# A nanobody against a DUF6894 protein, mutation by mutation

The starting design is a nanobody (VHH) that sits with all three CDR loops against a DUF6894 domain-containing protein from Hyphomicrobiales. Its structures and binding effects are all predictions, with no measurement behind them.

Target sequence: MPRYFVDTDDGTTSVVDREGFEFADPGAARNAAIRALRDMAADSLPDGTSRTFRVAVRANARTLLYSATLIFEGHWEKGLPGAGN

Starting design: QVQLQESGGGLVQAGGSLRLSCAASERNISRYSFGWFRQGPGKEREFAAAITAYVGRTYYADSVKGRFTISRDNDKNTVYLQMNSLKPDDTAVYYCAAVEYGGSDIPDEESDYDYWGQGTQVTVSS

Predicted structure:
């Protein structure tokens, strides 16, 4: 099976996949990356702060096949914690 | 700050199977890489298996490849080590270990891990 590399970034830490995974096709690798993206968001978003999550699927060190970014922007509205005077 | 508790150890005949569990004190264990290490009588503790945070890449020591499978169940906050085709040489205390996302690419050394369980005894009889 072909080998693909799945990089992740949880908004504070980036991890580059140097070993890779065997997947049947690039769609399978994309699906694994999307599952990782979902899990990173589930772990971090309950704190309510703005955060950006990223994943990438590479065929080798220089060939990017797929990338996804999930952006959460949260803020208190006027009259609550952190609102203007 | 995650606390780990192993269970499922015991006595089993050679050729048999056993599943170890490592219960984590925190929810959402996907953010940790987990490892299983073992220490046989008169031996140093050695790496057996690992699963990485989020993506879940698995690694195995050569001595257990094809016989042991590491997995995790986020709903139960538990990591498993399924051990098949057990041999007397597999007799050891088995330890679960964890480290947060962002550590070593291949977490197969004791120094890669920050949190450790107390161990569970596995004894494989002839």
């Amino acid at each position: 099976m072909p080998r693909y590399f799945v990089d992740t970034d949880d908004g504070t830490t980036s991890v580059v996949d140097r070993e890779g995974f065997e997947f049947a096709d690039p769609g399978a690798a994309r699906n694994a990356a999307i599952r990782a993206l979902r899990d990173m968001a589930a772990d971090s978003l309950p704190d309510g702060t703005s955060r950006t999550f990223r994943v990438a699927v590479r065929a080798n060190a220089r060939t990017l096949l797929y990338s996804a970014t999930l952006i959460f922007e949260g803020h208190w509205e006027k009259g609550l914690p952190g609102a203007g005077n | 700050q995650v606390q780990l508790q192993e269970s499922g150890g015991g006595l089993v005949q050679a050729g048999g199977s056993l599943r170890l569990s490592c219960a984590a004190s925190e929810r959402n264990i996907s953010r940790y890489s987990f490892g299983w290490f073992r220490q046989g009588p008169g031996k140093e503790r050695e790496f057996a298996a690992a699963i990485t945070a989020y993506v879940g890449r698995t690694y195995y020591a050569d001595s257990v490849k094809g016989r042991f499978t590491i997995s995790r169940d986020n709903d139960k906050n538990t990591v498993y080590l399924q051990m098949n085709s057990l041999k007397p040489d597999d007799t050891a205390v088995y330890y679960c270990a964890a480290v947060e996302y962002g550590g070593s690419d291949i977490p197969d050394e004791e120094s890669d891990y920050d949190y450790w369980g107390q161990g569970t005894q596995v004894t494989v009889s002839s």

Numbering runs sequentially along each chain, without an antibody scheme. In CDR1, the backbone of Arg31 hydrogen-bonds to target Asp43. In CDR2, Tyr54 lies against the helix bearing that aspartate, Val55 touches target Val6 and Phe21, and Arg57 meets target Glu19, Gly20 and Phe21. In CDR3, Tyr101 rests on the target's strand and loop between Thr8 and Val15, Asp105 pairs with target Arg18, and Ile106 touches target Glu19.

Each mutant is made from, and compared with, the best design so far, called the working design.

## p.Tyr101Trp

For p.Tyr101Trp, the predicted call is sharply reduced binding. Tyrosine packs against target Thr8, Asp10, Thr13 and Val15, and hydrogen-bonds to the Thr8 side chain and the backbone of Thr8, Asp9 and Thr13. Tryptophan extends the packing to target Asp9 and Met40 but loses those backbone bonds, and binder Arg31 loses its bond to target Asp43. Extra surface apparently cannot replace well-placed hydrogen bonds.

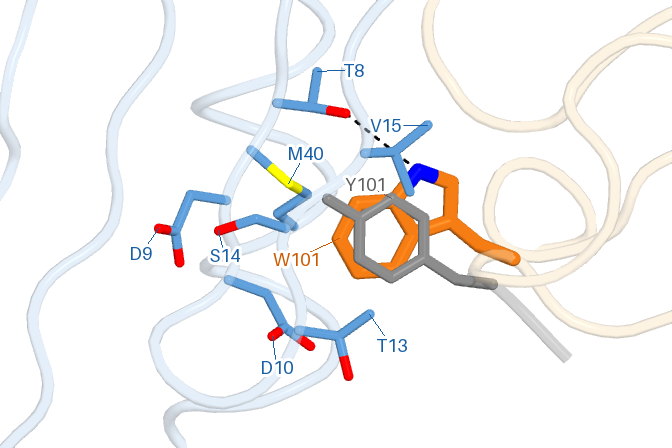
The p.Tyr101Trp mutation near target Thr8, Asp9, Thr13 and Met40, with the old side chain gray, the new one orange and target residues blue. Dashes in these pictures mark polar contacts in a single prediction; the text counts only contacts that most of the models share.

## p.Tyr54Thr

The p.Tyr54Thr mutant is predicted to bind far less tightly than the working design. Tyrosine covers target Ala36, Asp39, Met40 and Asp43, hydrogen-bonding to the last. Threonine yields no reliable placement of the binder, perhaps because it is too short to span this patch.

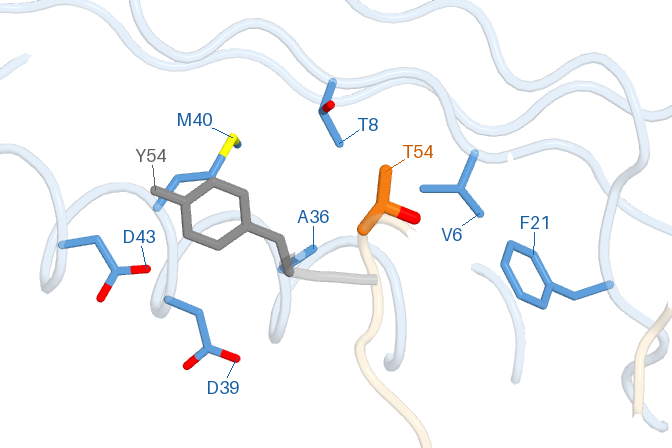
The p.Tyr54Thr mutation with target Ala36, Asp39, Met40 and Asp43.

## p.Tyr101Gly

With p.Tyr101Gly, modelled binding is greatly diminished. Glycine has no side chain to pack or hydrogen-bond along target Thr8 to Val15, which plausibly explains why the complex becomes uncertain.

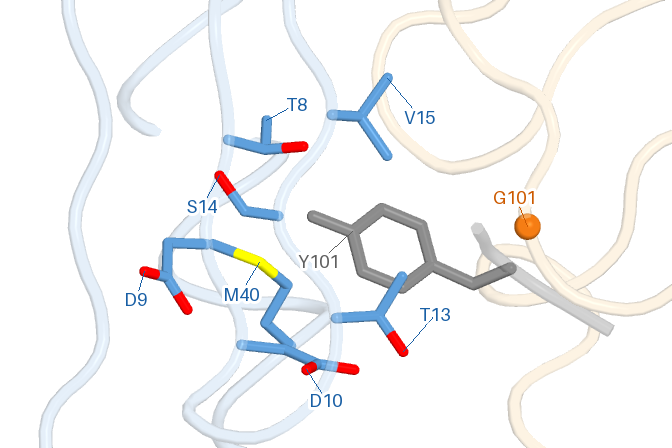
The p.Tyr101Gly mutation beside target Thr8, Asp9, Thr13 and Val15.

## p.Ile106Lys

Given p.Ile106Lys, the model expects improved binding. Both side chains pack on target Glu19. No salt bridge appears, but a positive charge probably suits this acidic loop. Binder Asp105 also gains a hydrogen bond to the backbone of target Arg18 and touches target Asp17, despite their like charges. Lys106 joins the working design.

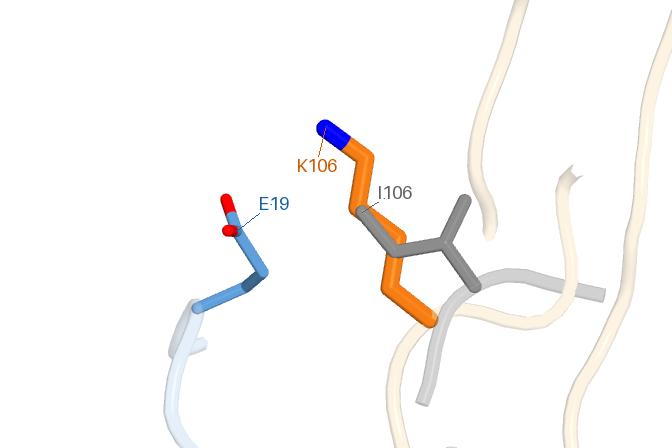
The p.Ile106Lys mutation next to target Glu19.

## p.Tyr54Trp

The prediction for p.Tyr54Trp is a steep fall in binding. Tyrosine's fit against the target helix gives way to an unresolved arrangement. The larger indole may be unable to lie there while also reaching target Asp43.

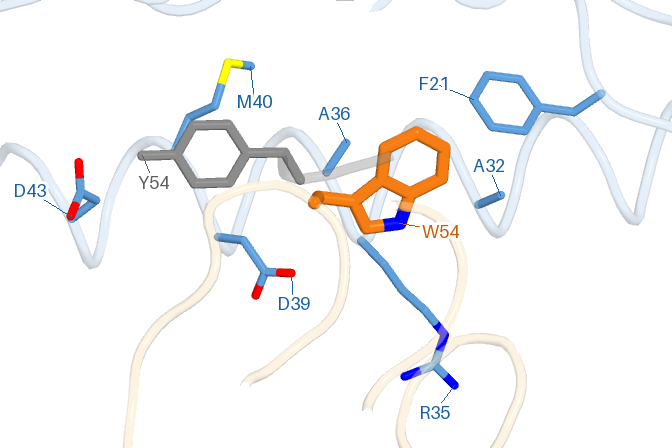
The p.Tyr54Trp mutation near target Ala36, Asp39, Met40 and Asp43.

## p.Asn28Tyr

The p.Asn28Tyr mutant is expected to bind about as tightly as the working design. Asparagine and tyrosine both merely graze target Asp43 from CDR1, so the ring seems to add little, although binder Arg57 picks up contact with target Glu19. Asn28 stays.

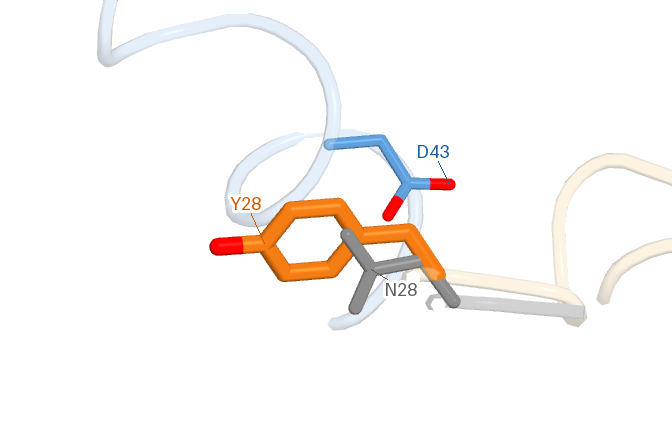
The p.Asn28Tyr mutation with target Asp43.

## p.Tyr101Leu

Predicted binding is severely weakened by p.Tyr101Leu, and the binder's position becomes doubtful. Leucine is hydrophobic, but its side chain cannot make tyrosine's hydrogen bonds to target Thr8, Asp9 and Thr13. This site appears to need polar contacts too.

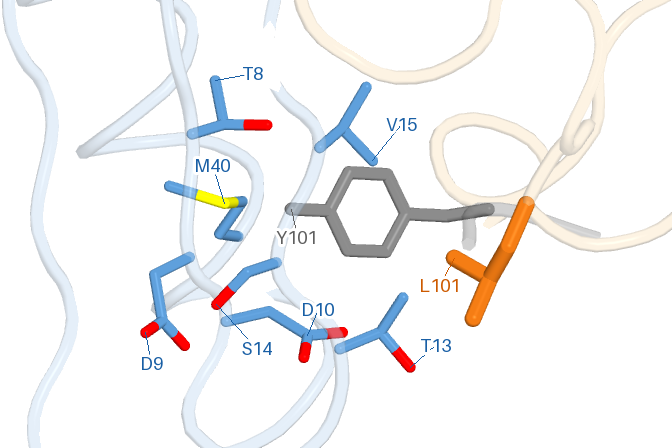
The p.Tyr101Leu mutation among target Thr8, Asp9, Thr13 and Val15.

## p.Tyr54Phe

Given p.Tyr54Phe, the model expects much poorer binding and offers no trustworthy complex. Only the hydroxyl is removed, which suggests that its likely bond to target Asp43 matters and that a purely nonpolar ring suits this helix poorly.

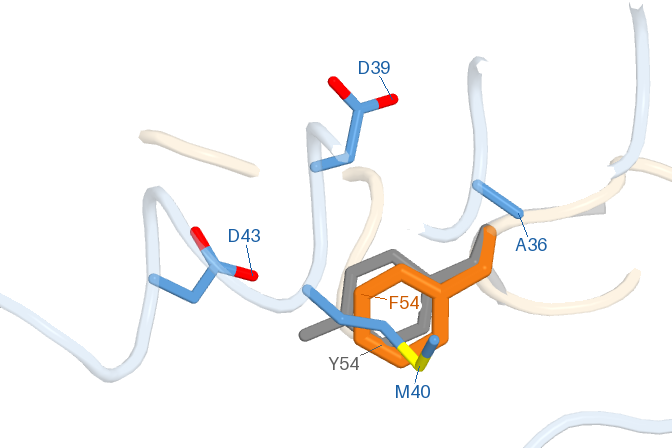
The p.Tyr54Phe mutant laid onto the earlier design's pose, with target Ala36, Asp39, Met40 and Asp43.

## p.Tyr101Glu

For p.Tyr101Glu, the computed call is a large loss of binding, with no dependable docking. Glutamate gives up the ring and the hydrogen-bond donor, and would probably be repelled by target Asp9 and Asp10.

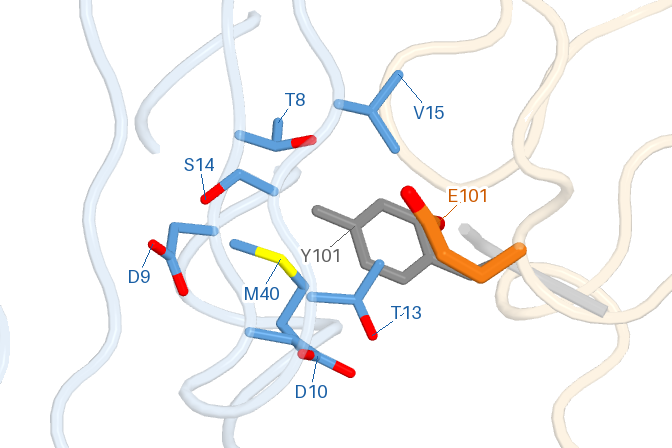
The p.Tyr101Glu mutant laid onto the earlier design's pose, with target Thr8, Asp9, Asp10 and Thr13.

## p.Arg31Phe

The p.Arg31Phe mutant is predicted to bind much more weakly. In the working design Arg31 packs against target Asp43, whereas phenylalanine leaves the pose unsettled. So modest a contact hardly explains the effect, though losing positive charge near an acidic surface may contribute.

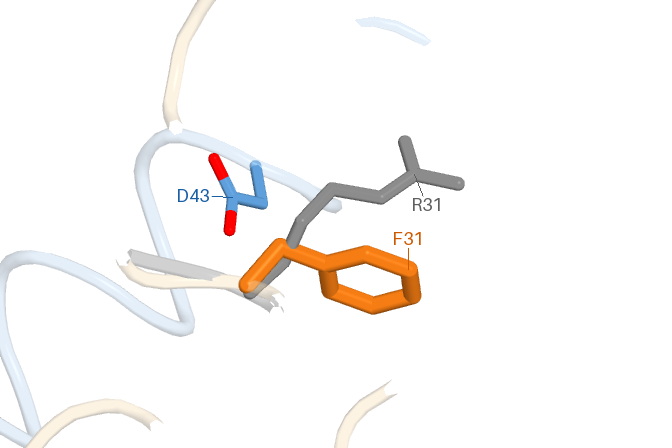
The p.Arg31Phe mutant laid onto the earlier design's pose, with target Asp43.

## p.Asn28Arg

Modelled binding is enhanced by p.Asn28Arg. Where asparagine only brushes target Asp43, arginine packs against it and forms a salt bridge. Since tyrosine makes no real difference here, charge with reach is a likelier cause than size. Arg28 is carried forward alongside Lys106.

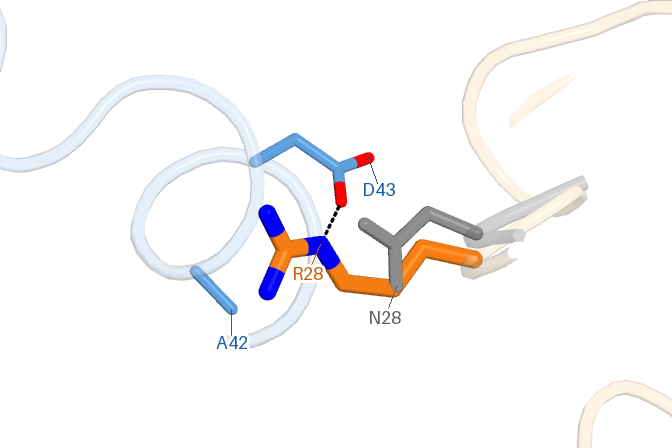
The p.Asn28Arg mutation beside target Ala42 and Asp43.

## p.Tyr54Asn

Given p.Tyr54Asn, the model expects greatly diminished binding. Asparagine abandons the helix contacts for a hydrogen bond to target Thr8, and the binder shifts. Binder Ser30 gains contacts with target Asp39 and Asp43, and binder Arg31 pairs with target Asp10, but Tyr101 loses its bonds to Thr8. A change at one tyrosine thus seems able to unsettle the other.

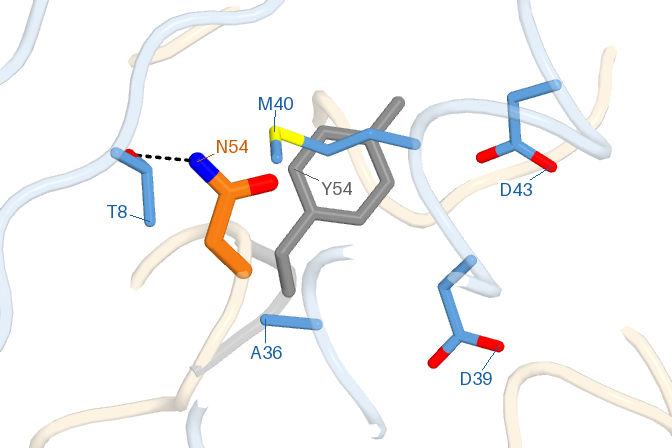
The p.Tyr54Asn mutation with target Thr8, Ala36, Met40 and Asp43.

## p.Val55Phe

The predicted call on p.Val55Phe is a heavy drop in binding. Valine here touches target Val6, while phenylalanine also reaches Thr8, Phe21 and Ala36. Binder Tyr54 loses Ala36, and binder Arg57 moves from target Asp17 to Glu19, which binder Tyr59 now hydrogen-bonds. Despite its added contacts, the ring probably crowds its neighbours.

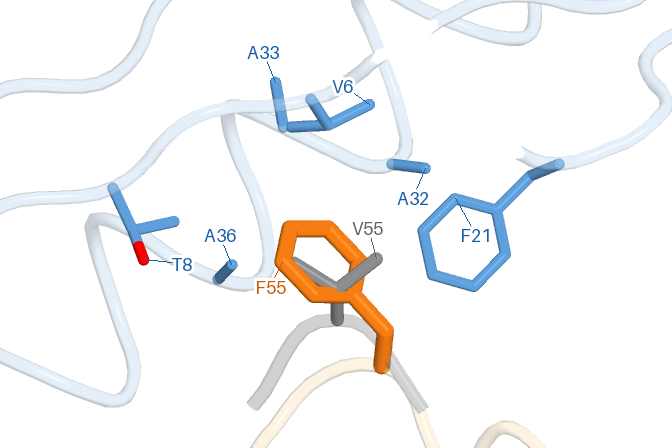
The p.Val55Phe mutation among target Val6, Thr8, Phe21 and Ala36.

## p.Arg57Lys

The p.Arg57Lys mutant is expected to bind more tightly than the working design. Arginine at this stage packs on target Asp17 and Phe21 and forms a salt bridge with Asp17. Lysine does the same, so the contacts leave the gain unexplained. Lys57 is kept, with Arg28 and Lys106.

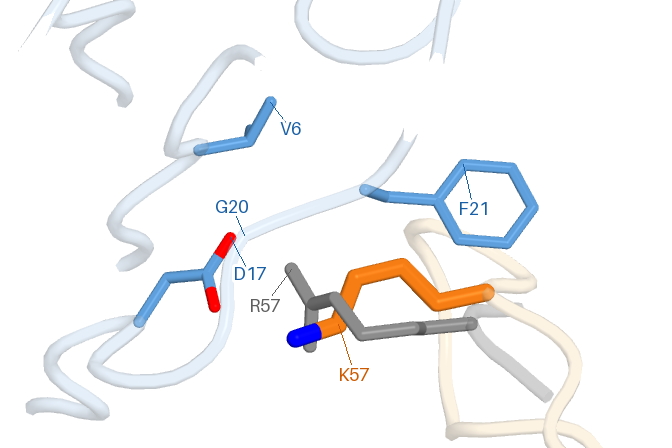
The p.Arg57Lys mutation near target Asp17 and Phe21.

## p.Tyr101Arg

Computed binding is diminished by p.Tyr101Arg. Arginine keeps hydrogen bonds to target Thr8 and the Thr13 backbone and adds a salt bridge with Asp10. However, it loses the backbone bonds to Thr8 and Asp9 and most of the packing. Its polar contacts may explain why it costs less than the other replacements here.

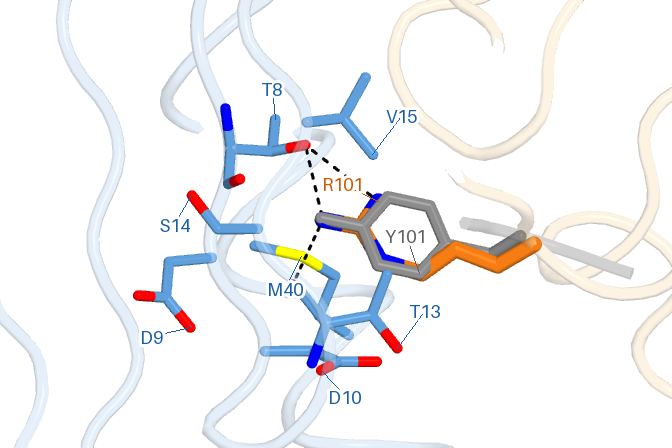
The p.Tyr101Arg mutation with target Thr8, Asp9, Asp10 and Thr13.

## p.Ser30Pro

Given p.Ser30Pro, the model expects essentially unaltered binding. Serine in CDR1 skims target Asp39 and Asp43. Proline packs on Asp39, but binder Arg28 loses contact with target Ala42, and the changes may cancel. Ser30 stays.

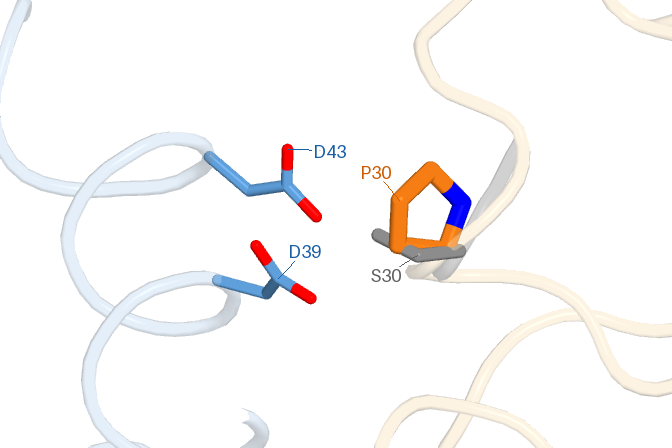
The p.Ser30Pro mutation beside target Asp39 and Asp43.

## p.Tyr54His

For p.Tyr54His, the prediction is reduced binding. Histidine preserves packing on target Ala36, Asp39 and Met40 but loses both the contact and the hydrogen bond with Asp43. Its ring is compact and polar, which may be why it fares less badly than phenylalanine or tryptophan.

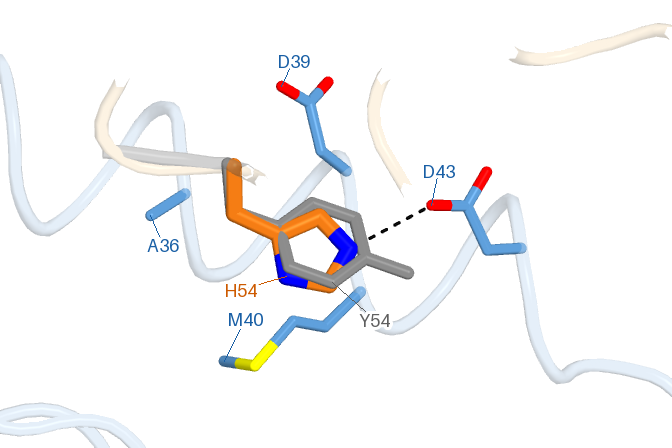
The p.Tyr54His mutation against target Ala36, Asp39, Met40 and Asp43.

## p.Tyr54Lys

The p.Tyr54Lys mutant is predicted to bind far less tightly, and its orientation is uncertain. Lysine could in principle pair with target Asp39 or Asp43, but a flexible chain probably cannot replace a flat ring over Ala36 and Met40.

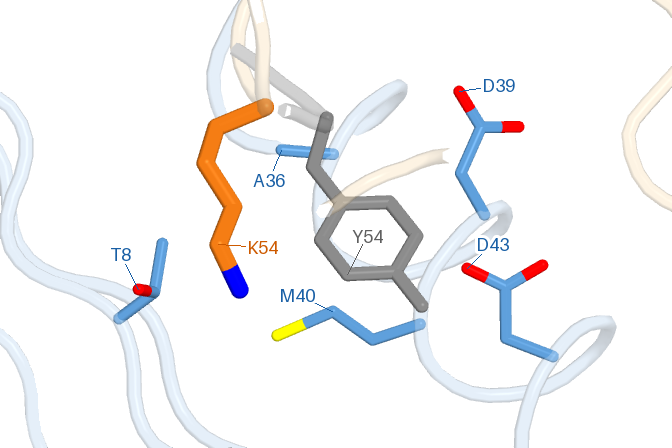
The p.Tyr54Lys mutation near target Ala36, Asp39, Met40 and Asp43.

## The resulting design and what the target wants

The best design combines p.Ile106Lys, p.Asn28Arg and p.Arg57Lys. It is predicted to bind far better than the starting design, and its interface is modelled with confidence.

Final design: QVQLQESGGGLVQAGGSLRLSCAASERRISRYSFGWFRQGPGKEREFAAAITAYVGKTYYADSVKGRFTISRDNDKNTVYLQMNSLKPDDTAVYYCAAVEYGGSDKPDEESDYDYWGQGTQVTVSS

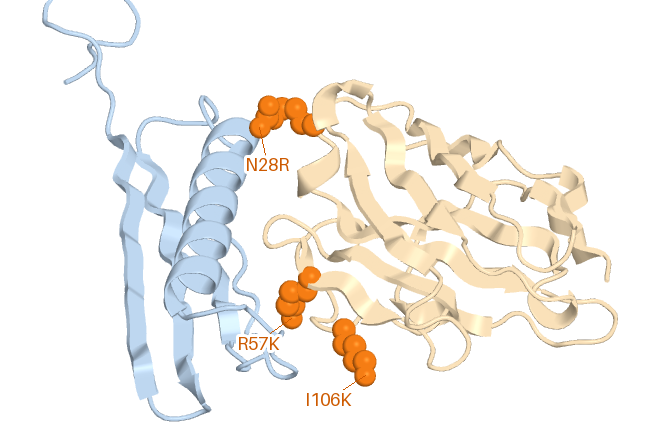
The whole final complex, with the target pale blue, the binder pale orange and the side chains that differ from the start as orange spheres.

The predictions favor two binder tyrosines as anchors, each combining ring packing with hydrogen bonding. Tyr54 spans the target helix from Ala36 to Asp43, and Tyr101 engages the target backbone at Thr8, Asp9 and Thr13. Every replacement tried, even an aromatic one, lowers predicted binding.

Around these anchors, the predictions favor positive side chains facing the target's acids: Arg28 at Asp43, Lys57 at Asp17 and Lys106 at Glu19. They also favor keeping binder Arg31 and the compact Val55, avoiding phenylalanine at either position, while binder position 30 accepts serine or proline. Added contact is best avoided when it costs either tyrosine its packing or hydrogen bonds.